A leucine at the start of a helix, wedged between an aspartate and a second leucine, marked this site on chorismate mutase from Actinomycetes. It offered a partner both a greasy side chain and an accessible bit of backbone.

The target had this sequence: MRISTPLTGTLIAAAALLASPGPAAAAPAPTDLKPVAALSAERLATADLVAAAKWGTDSPIDDPAREQQVLDSVAAQAQQAGADPDEVRRVFRDQIEANKTVQRGLYLRWTAHPDQAPTTKPDLGVVRQKINRINTDLVTALADSTPLRTRPTCEPELALAVVEVHHERHPDLLHTGALVRSLASVCR

The starting design was a 68-residue minibinder: QEEREEEFEELLEEMIEELYEELVEFFEEIEDLGEEVREKKFEFLAEIAEWILKFIIKIIQVFREFRQ

Computed backbone of the complex, before any changes:
């Protein structure tokens, strides 16, 4: 039975780490891809805010200048973190395209069901500040997970992370498809 | 290893059930829409469904390799 697996050694080590007063406890290296999948889901939730900010305006969903700014920024952050900047650019192209897909899906929903359309308009600048913070966290998570992402077990671990995030957030069909799309380049 | 596989199967089944319920609701809803709106929603859904289907197929392939 799985429950009978001896976890005593792991529990003691975790307790010792928590009990150590410490100037130097670095965050532990990730043991799974959950942080990457969870941050991607958090980033996708901002698509709802971006769509609400643009709804009823002539602002297009495609914003090449903003998209390029994001790609350049995350590539620079990846280089500073010791991650491959081209690889991180590919991941973030997926993140951007998935975010835009959510926005398009919400526009279709609100056009068909105007009573579901947003009644408040978030400040796009504030939303972009939130996106920038998530981008930084995601670059860090990608850099920290490089050993996991380069293993042959990356795909099953990523799939587990996605289903775990789905269990926690219960995203609808649109956001689930976008989550899958957003993670297309995470495994090498 | 077996514990993670069993938990994974349970969570995957839950995910598939939730997505299936949403697909059923979508098809029930589109019967009442005008043709132009229905066509646009169906085309968009097909794109989303393709991504989800490819993901599920990949999961099944990975799972089949671990169990036979």
């Amino acid at each position: 039975m799985r429950i009978s697996t001896p976890l005593t050694g792991t529990l003691i080590a975790a307790a010792a780490l928590l009990a150590s007063p410490g100037p130097a406890a670095a965050a532990p290296a990730p043991t799974d891809l959950k942080p990457v999948a969870a941050l991607s889901a958090e980033r996708l939730a901002t698509a709802d805010l971006v769509a609400a900010a643009k709804w009823g305006t002539d602002s297009p969903i495609d914003d090449p200048a903003r998209e390029q700014q994001v790609l350049d920024s995350v590539a620079a952050q990846a280089q500073q973190a010791g991650a491959d900047p081209d690889e991180v650019r590919r991941v973030f192209r997926d993140q951007i395209e998935a975010n835009k897909t959510v926005q398009r899906g919400l526009y279709l929903r609100w056009t068909a069901h105007p009573d579901q359309a947003p009644t408040t308009k978030p400040d796009l600048g504030v939303v972009r500040q939130k996106i920038n913070r998530i981008n930084t966290d995601l670059v860090t998570a990608l850099a920290d997970s490089t050993p996991l992402r380069t293993r042959p077990t990356c795909e099953p671990e990523l799939a587990l992370a996605v289903v775990e995030v789905h269990h926690e957030r219960h995203p609808d069909l649109l956001h689930t498809g976008a989550l899958v799309r957003s993670l297309a380049s995470v495994c090498r | 290893q077996e514990e993670r596989e069993e938990e994974f199967e349970e969570l995957l089944e839950e995910m598939i059930e939730e997505l299936y319920e949403e697909l059923v609701e979508f098809f029930e809803e589109i019967e009442d829409l005008g043709e132009e709106v229905r066509e646009k929603k169906f085309e968009f859904l097909a794109e989303i469904a393709e991504w989800i289907l490819k993901f599920i197929i990949k999961i099944i392939q990975v799972f089949r390799e671990f169990r036979q």

That leucine, target Leu173, met both helices of the binder. The first ran past target Val163, His166 and His167, while the second laid hydrophobic side chains over Leu174, Gly177 and Val180. A script chose the mutations, and each mutant was built from the running best and compared with it. All structures and binding effects here were computed, and none has been tested in an experiment.

The mutation E6D, early in the binder's first helix, ranked about the same as the starting design. Neither glutamate nor the shorter aspartate made a lasting contact with the target, and the charge was unchanged. Glu6 stayed.

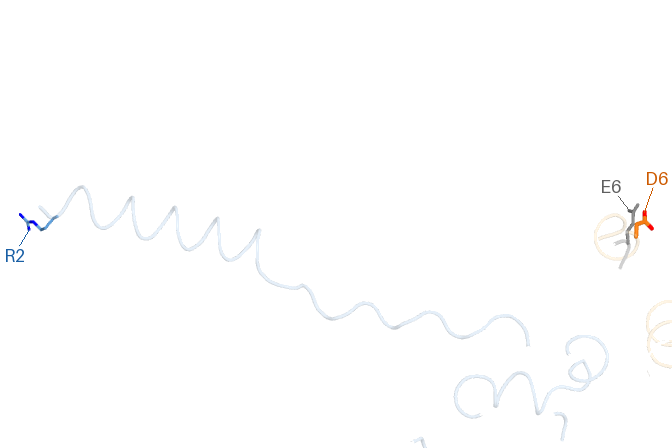
E6D is shown with target Arg2, with the old side chain in gray, the new one in orange and the target residue in blue. In every panel, a dashed line is a polar contact in that particular model; the text counts only contacts that most of the models share.

L11K and F63L, one in each helix, were together predicted to strengthen binding. Binder Leu11 had rested against target Val163, Glu164 and His167. Lysine gave up Val163 but kept the other neighbors and added a salt bridge to Glu164, a natural fit for a hydrocarbon stem with a positive tip. Position 63 had no stable contact in either form, and binder Ile59 lost touch with target Ala159. The salt bridge seemed the likeliest explanation, though neither mutation was tested alone. This mutant became the running best.

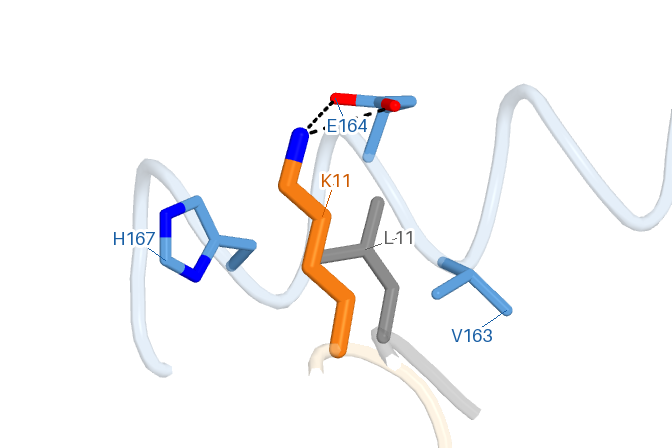
L11K is shown with target Val163, Glu164 and His167.

E47K, a charge reversal in the second helix, left predicted binding essentially unchanged. Binder Glu47 had formed a hydrogen bond with target Thr101 and a salt bridge with Arg104, and lysine made neither. Meanwhile, binder Ile52 and Ile59 settled against target Thr176 and Ala159, respectively, which may have offset the loss. The mutation was not kept.

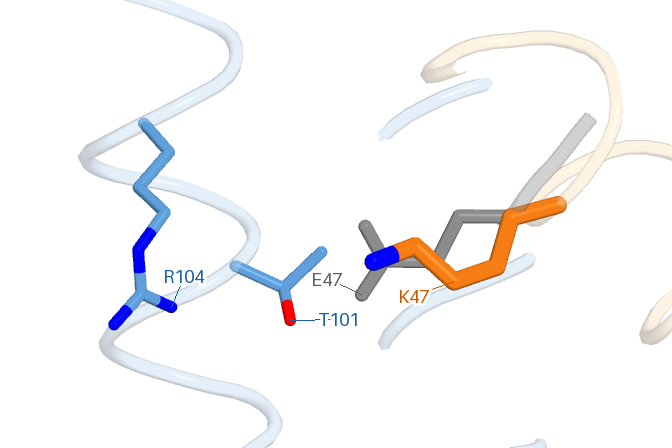
E47K appears beside target Thr101 and Arg104.

L33V, in the loop between the binder's helices, ranked better and was carried forward. Leucine had grazed target Ala112 and His113, whereas the smaller valine brushed only Ala112. Farther away, binder Ile59 regained its contact with target Ala159, but that had also happened with E47K to no net benefit. The contacts did not clearly explain the gain.

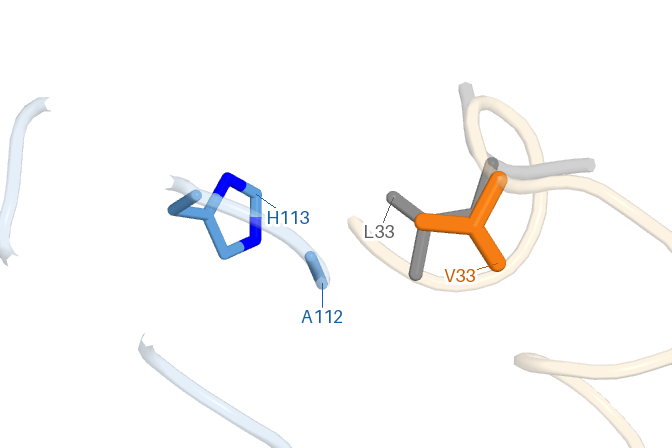
L33V is drawn with target Ala112 and His113.

W51F, in the middle of the second helix, was predicted to weaken binding. The binder's tryptophan had spread across target Val180, Arg181 and Ala184. Phenylalanine held on to Val180 and Arg181 and picked up Gly177, but no longer reached Ala184. The broader indole ring probably covered this stretch more fully, and Trp51 was retained.

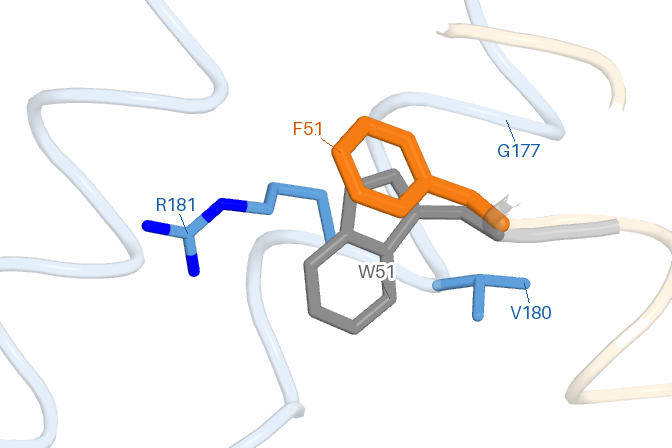
W51F is shown with target Gly177, Val180 and Arg181, with the old binder overlaid on the new pose.

I48V, about a turn earlier on the same helix, was computed to be unfavorable. Binder Ile48 had nestled among target Leu173, Leu174 and Gly177, while valine, one carbon smaller, reached only Leu174. Its neighbors changed too: binder Trp51 traded target Val180 and Ala184 for Thr101 and Gly177, and binder Phe55 lost target Val163. A glycine leaves a low spot on a helix surface, and isoleucine apparently had the reach to fill it. Ile48 stayed.

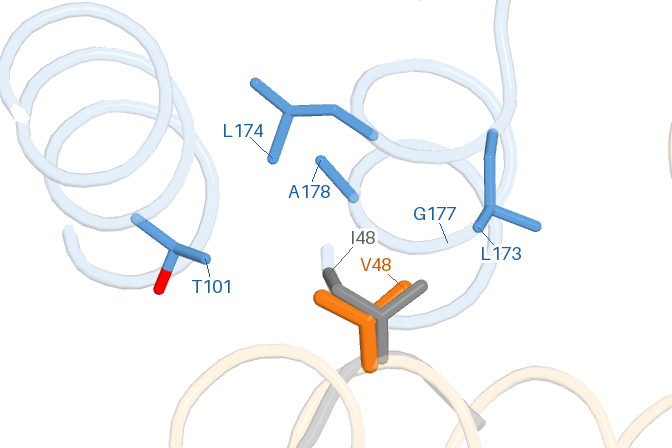
I48V appears among target Thr101, Leu173, Leu174, Gly177 and Ala178.

E22D, in the first helix, was predicted to boost binding. Both acids lay against target Asp172 and Leu173 and hydrogen-bonded to the Leu173 backbone. Glutamate, however, had also brought its negative charge close to that of Asp172, and the shorter aspartate did not. The gain plausibly came from easing that repulsion while preserving the hydrogen bond. Asp22 joined the running best.

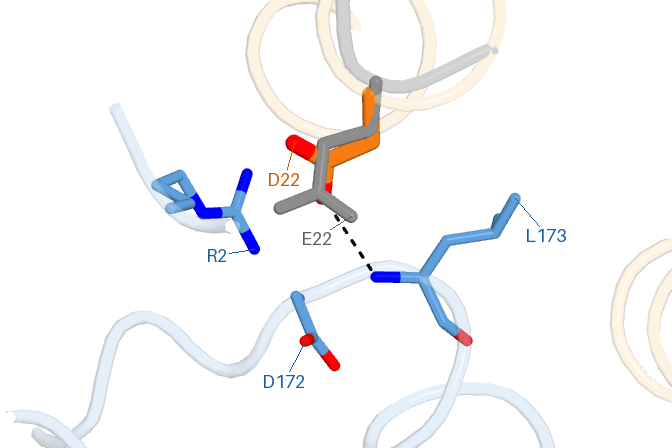
E22D is shown with target Arg2, Asp172 and Leu173.

E29F, late in the first helix, combined with E47Q in the second, ranked far worse. Binder Glu29 had only skimmed target His113, and phenylalanine leaned on both His113 and Arg109. Gln47, being neutral, lost the salt bridge to target Arg104. Elsewhere, binder Lys40, Ile48 and Trp51 parted from target Leu108, Leu174 and Val180, respectively, although Trp51 picked up Thr101. The Arg104 bridge had been dispensable in E47K, so the bulky new ring may have disturbed the wider fit, but this mutant could not separate the two effects. Both mutations were dropped.

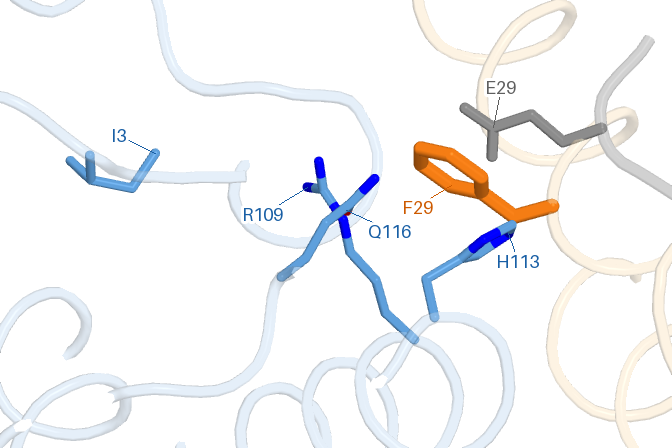
E29F is drawn with target Ile3, Arg109, His113 and Gln116.

L23G in the first helix and L45V in the second were predicted to diminish binding sharply. Both binder leucines had made only glancing contact with target Leu173. Gly23 still did, Val45 did not, and binder Lys40 lost target Leu108. These changes seemed too modest for so large a drop. Glycine is poor at sustaining a helix, and valine is less suited to one than leucine, so the damage may have been to the binder's own structure. Both leucines were kept.

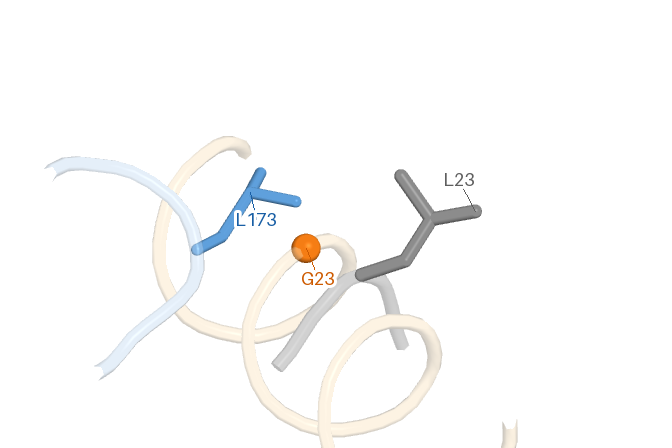
L23G appears next to target Leu173.

F8L and K58L, in the first and second helices respectively, were computed to be unfavorable as a pair. Binder Phe8 had spanned target Leu160 and Val163, but leucine reached only Leu160. Leu58 still touched target Glu155, yet could not form the salt bridge that lysine had. Binder Ile59 also gained target Val163, while binder Ile48 lost Leu174. Reduced hydrophobic coverage, the missing charge pair or both could have been responsible, and the running best stood.

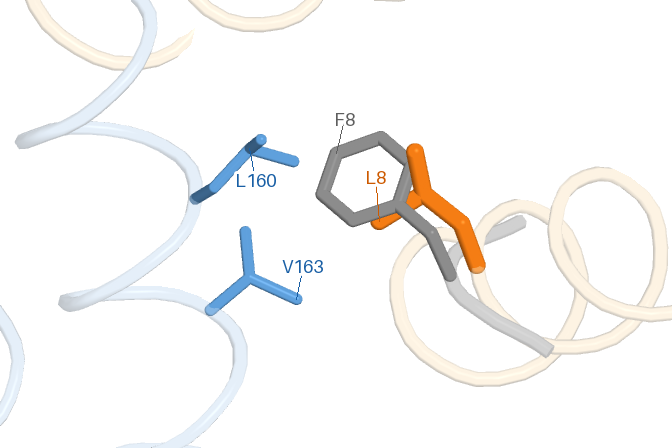
F8L is shown with target Leu160 and Val163.

L12Y, in the first helix, ranked level with the running best. Leucine and tyrosine alike just brushed target Val163, so the added ring and hydroxyl found no new partner. Leu12 remained.

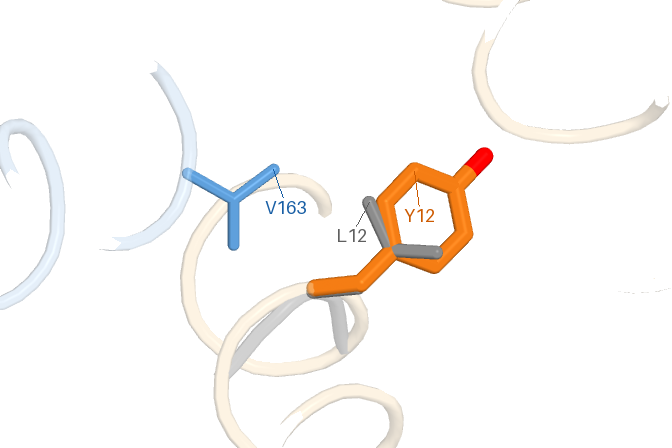
L12Y is drawn beside target Val163.

F66L, near the binder's C-terminus, was predicted to weaken binding. Phenylalanine had lightly touched target Leu160, and leucine made no persistent contact. Binder Trp51 also exchanged target Ala184 for Thr101, and binder Ile59 came away from Ala159. The ring may have helped seat the second helix more than its light contact suggested, and it was retained.

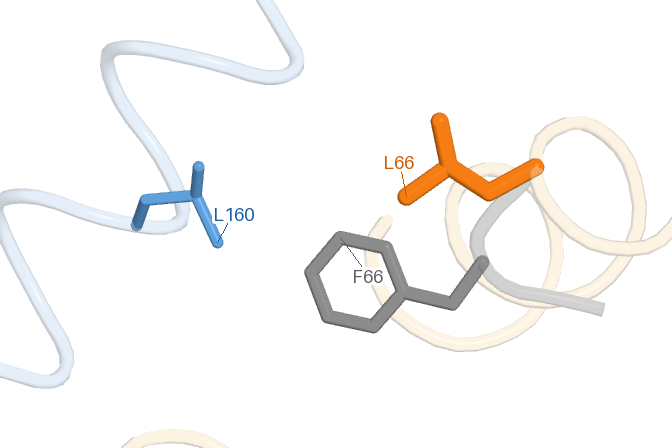
F66L appears with target Leu160.

D22M, back in the first helix, ranked far worse. Methionine still lay against target Asp172 and Leu173, but the hydrogen bond to the Leu173 backbone was gone. Nearby, binder Glu18 lost its contact with target His166, and binder Leu19 its contact with Leu173. Methionine carries no charge, so avoiding repulsion was evidently not enough, and the position seemed to need a polar group for the backbone as well. Asp22 stayed.

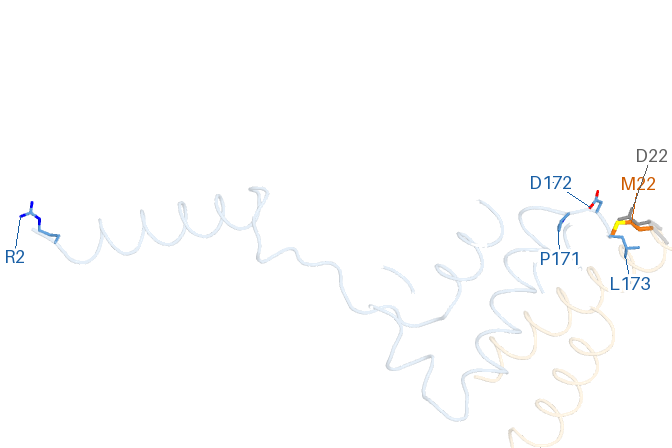
D22M is shown with target Arg2, Pro171, Asp172 and Leu173.

E29D in the first helix, with F44Y and I59A in the second, was predicted to strengthen binding. Asp29 turned a faint touch on target His113 into closer packing and a hydrogen bond. Tyr44 kept phenylalanine's contacts with target Gly105, Leu108 and Leu174 but let go of Thr101 and Arg104, and Ala59 no longer reached target Ala159.

The effects spread along the interface. Binder Arg4 gained a salt bridge to target Glu157, Glu47 a hydrogen bond to target Thr101, and Phe66 a firmer seat on target Leu160. Binder Met15 and Val62 lost target Val163 and Leu160, respectively. The added polar contacts may have outweighed the lost packing, but no single mutation could be credited. All three entered the running best.

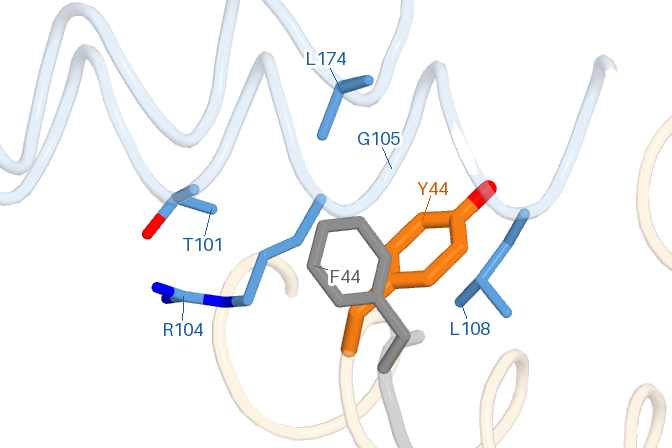
F44Y is drawn among target Thr101, Arg104, Gly105, Leu108 and Leu174.

D22Q was computed to be roughly neutral. Glutamine preserved the binder's contacts with target Asp172 and Leu173, including the backbone hydrogen bond, and also bonded to the backbone of Pro171. That suggested hydrogen bonding mattered more at this position than negative charge. With no clear gain, Asp22 was kept.

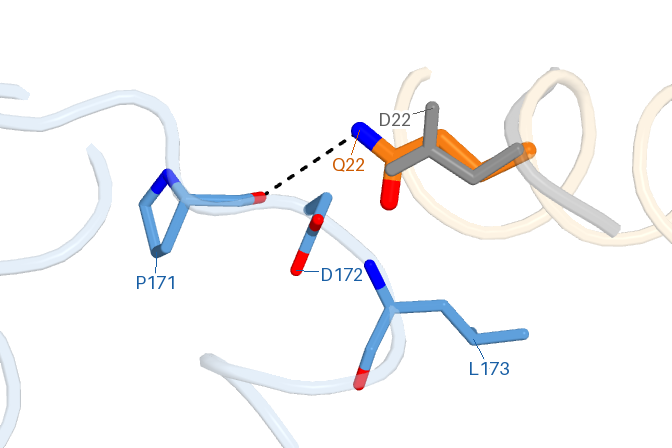
D22Q appears with target Pro171, Asp172 and Leu173.

The best design overall carried L11K, E22D, E29D, L33V, F44Y, I59A and F63L. It ranked far better than the starting design, and its interface was predicted with confidence.

Its sequence was: QEEREEEFEEKLEEMIEELYEDLVEFFEDIEDVGEEVREKKFEYLAEIAEWILKFIIKAIQVLREFRQ

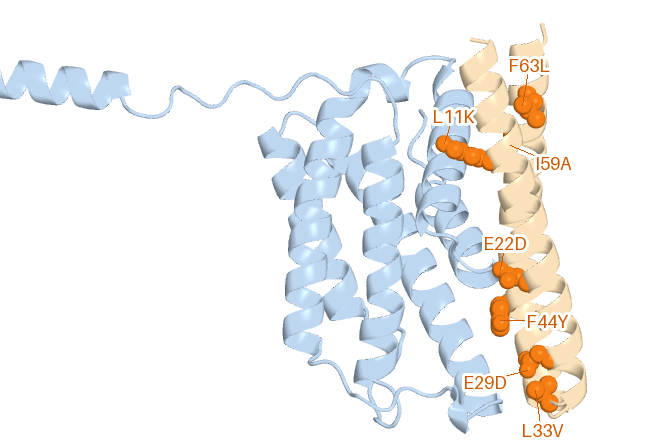
The final complex is shown with the target in pale blue, the binder in pale orange and the side chains that differ from the start as orange spheres.

Against this target, the predictions favored a core of large hydrophobic side chains: isoleucine at binder position 48 over target Leu173, Leu174 and Gly177, and tryptophan at 51 across Val180, Arg181 and Ala184. Binder Leu19, Ile52 and Phe55 filled out that core but were never varied. Aromatic rings flanked it, at position 44 by target Leu108 and at 8 and 66 by target Leu160.

The favored polar contacts centered on binder position 22, where aspartate or glutamine could bond to the Leu173 backbone without crowding target Asp172 with like charge. With less certainty, because they changed alongside other residues, the predictions also favored lysines at 11 and 58 facing target Glu164 and Glu155, and aspartate at 29 facing His113. They argued against shrinking binder Ile48, Trp51 or Phe66 and against a nonpolar side chain at 22, and the paired mutants counseled caution about a bulky ring at 29 or helix-weakening replacements at 23 and 45.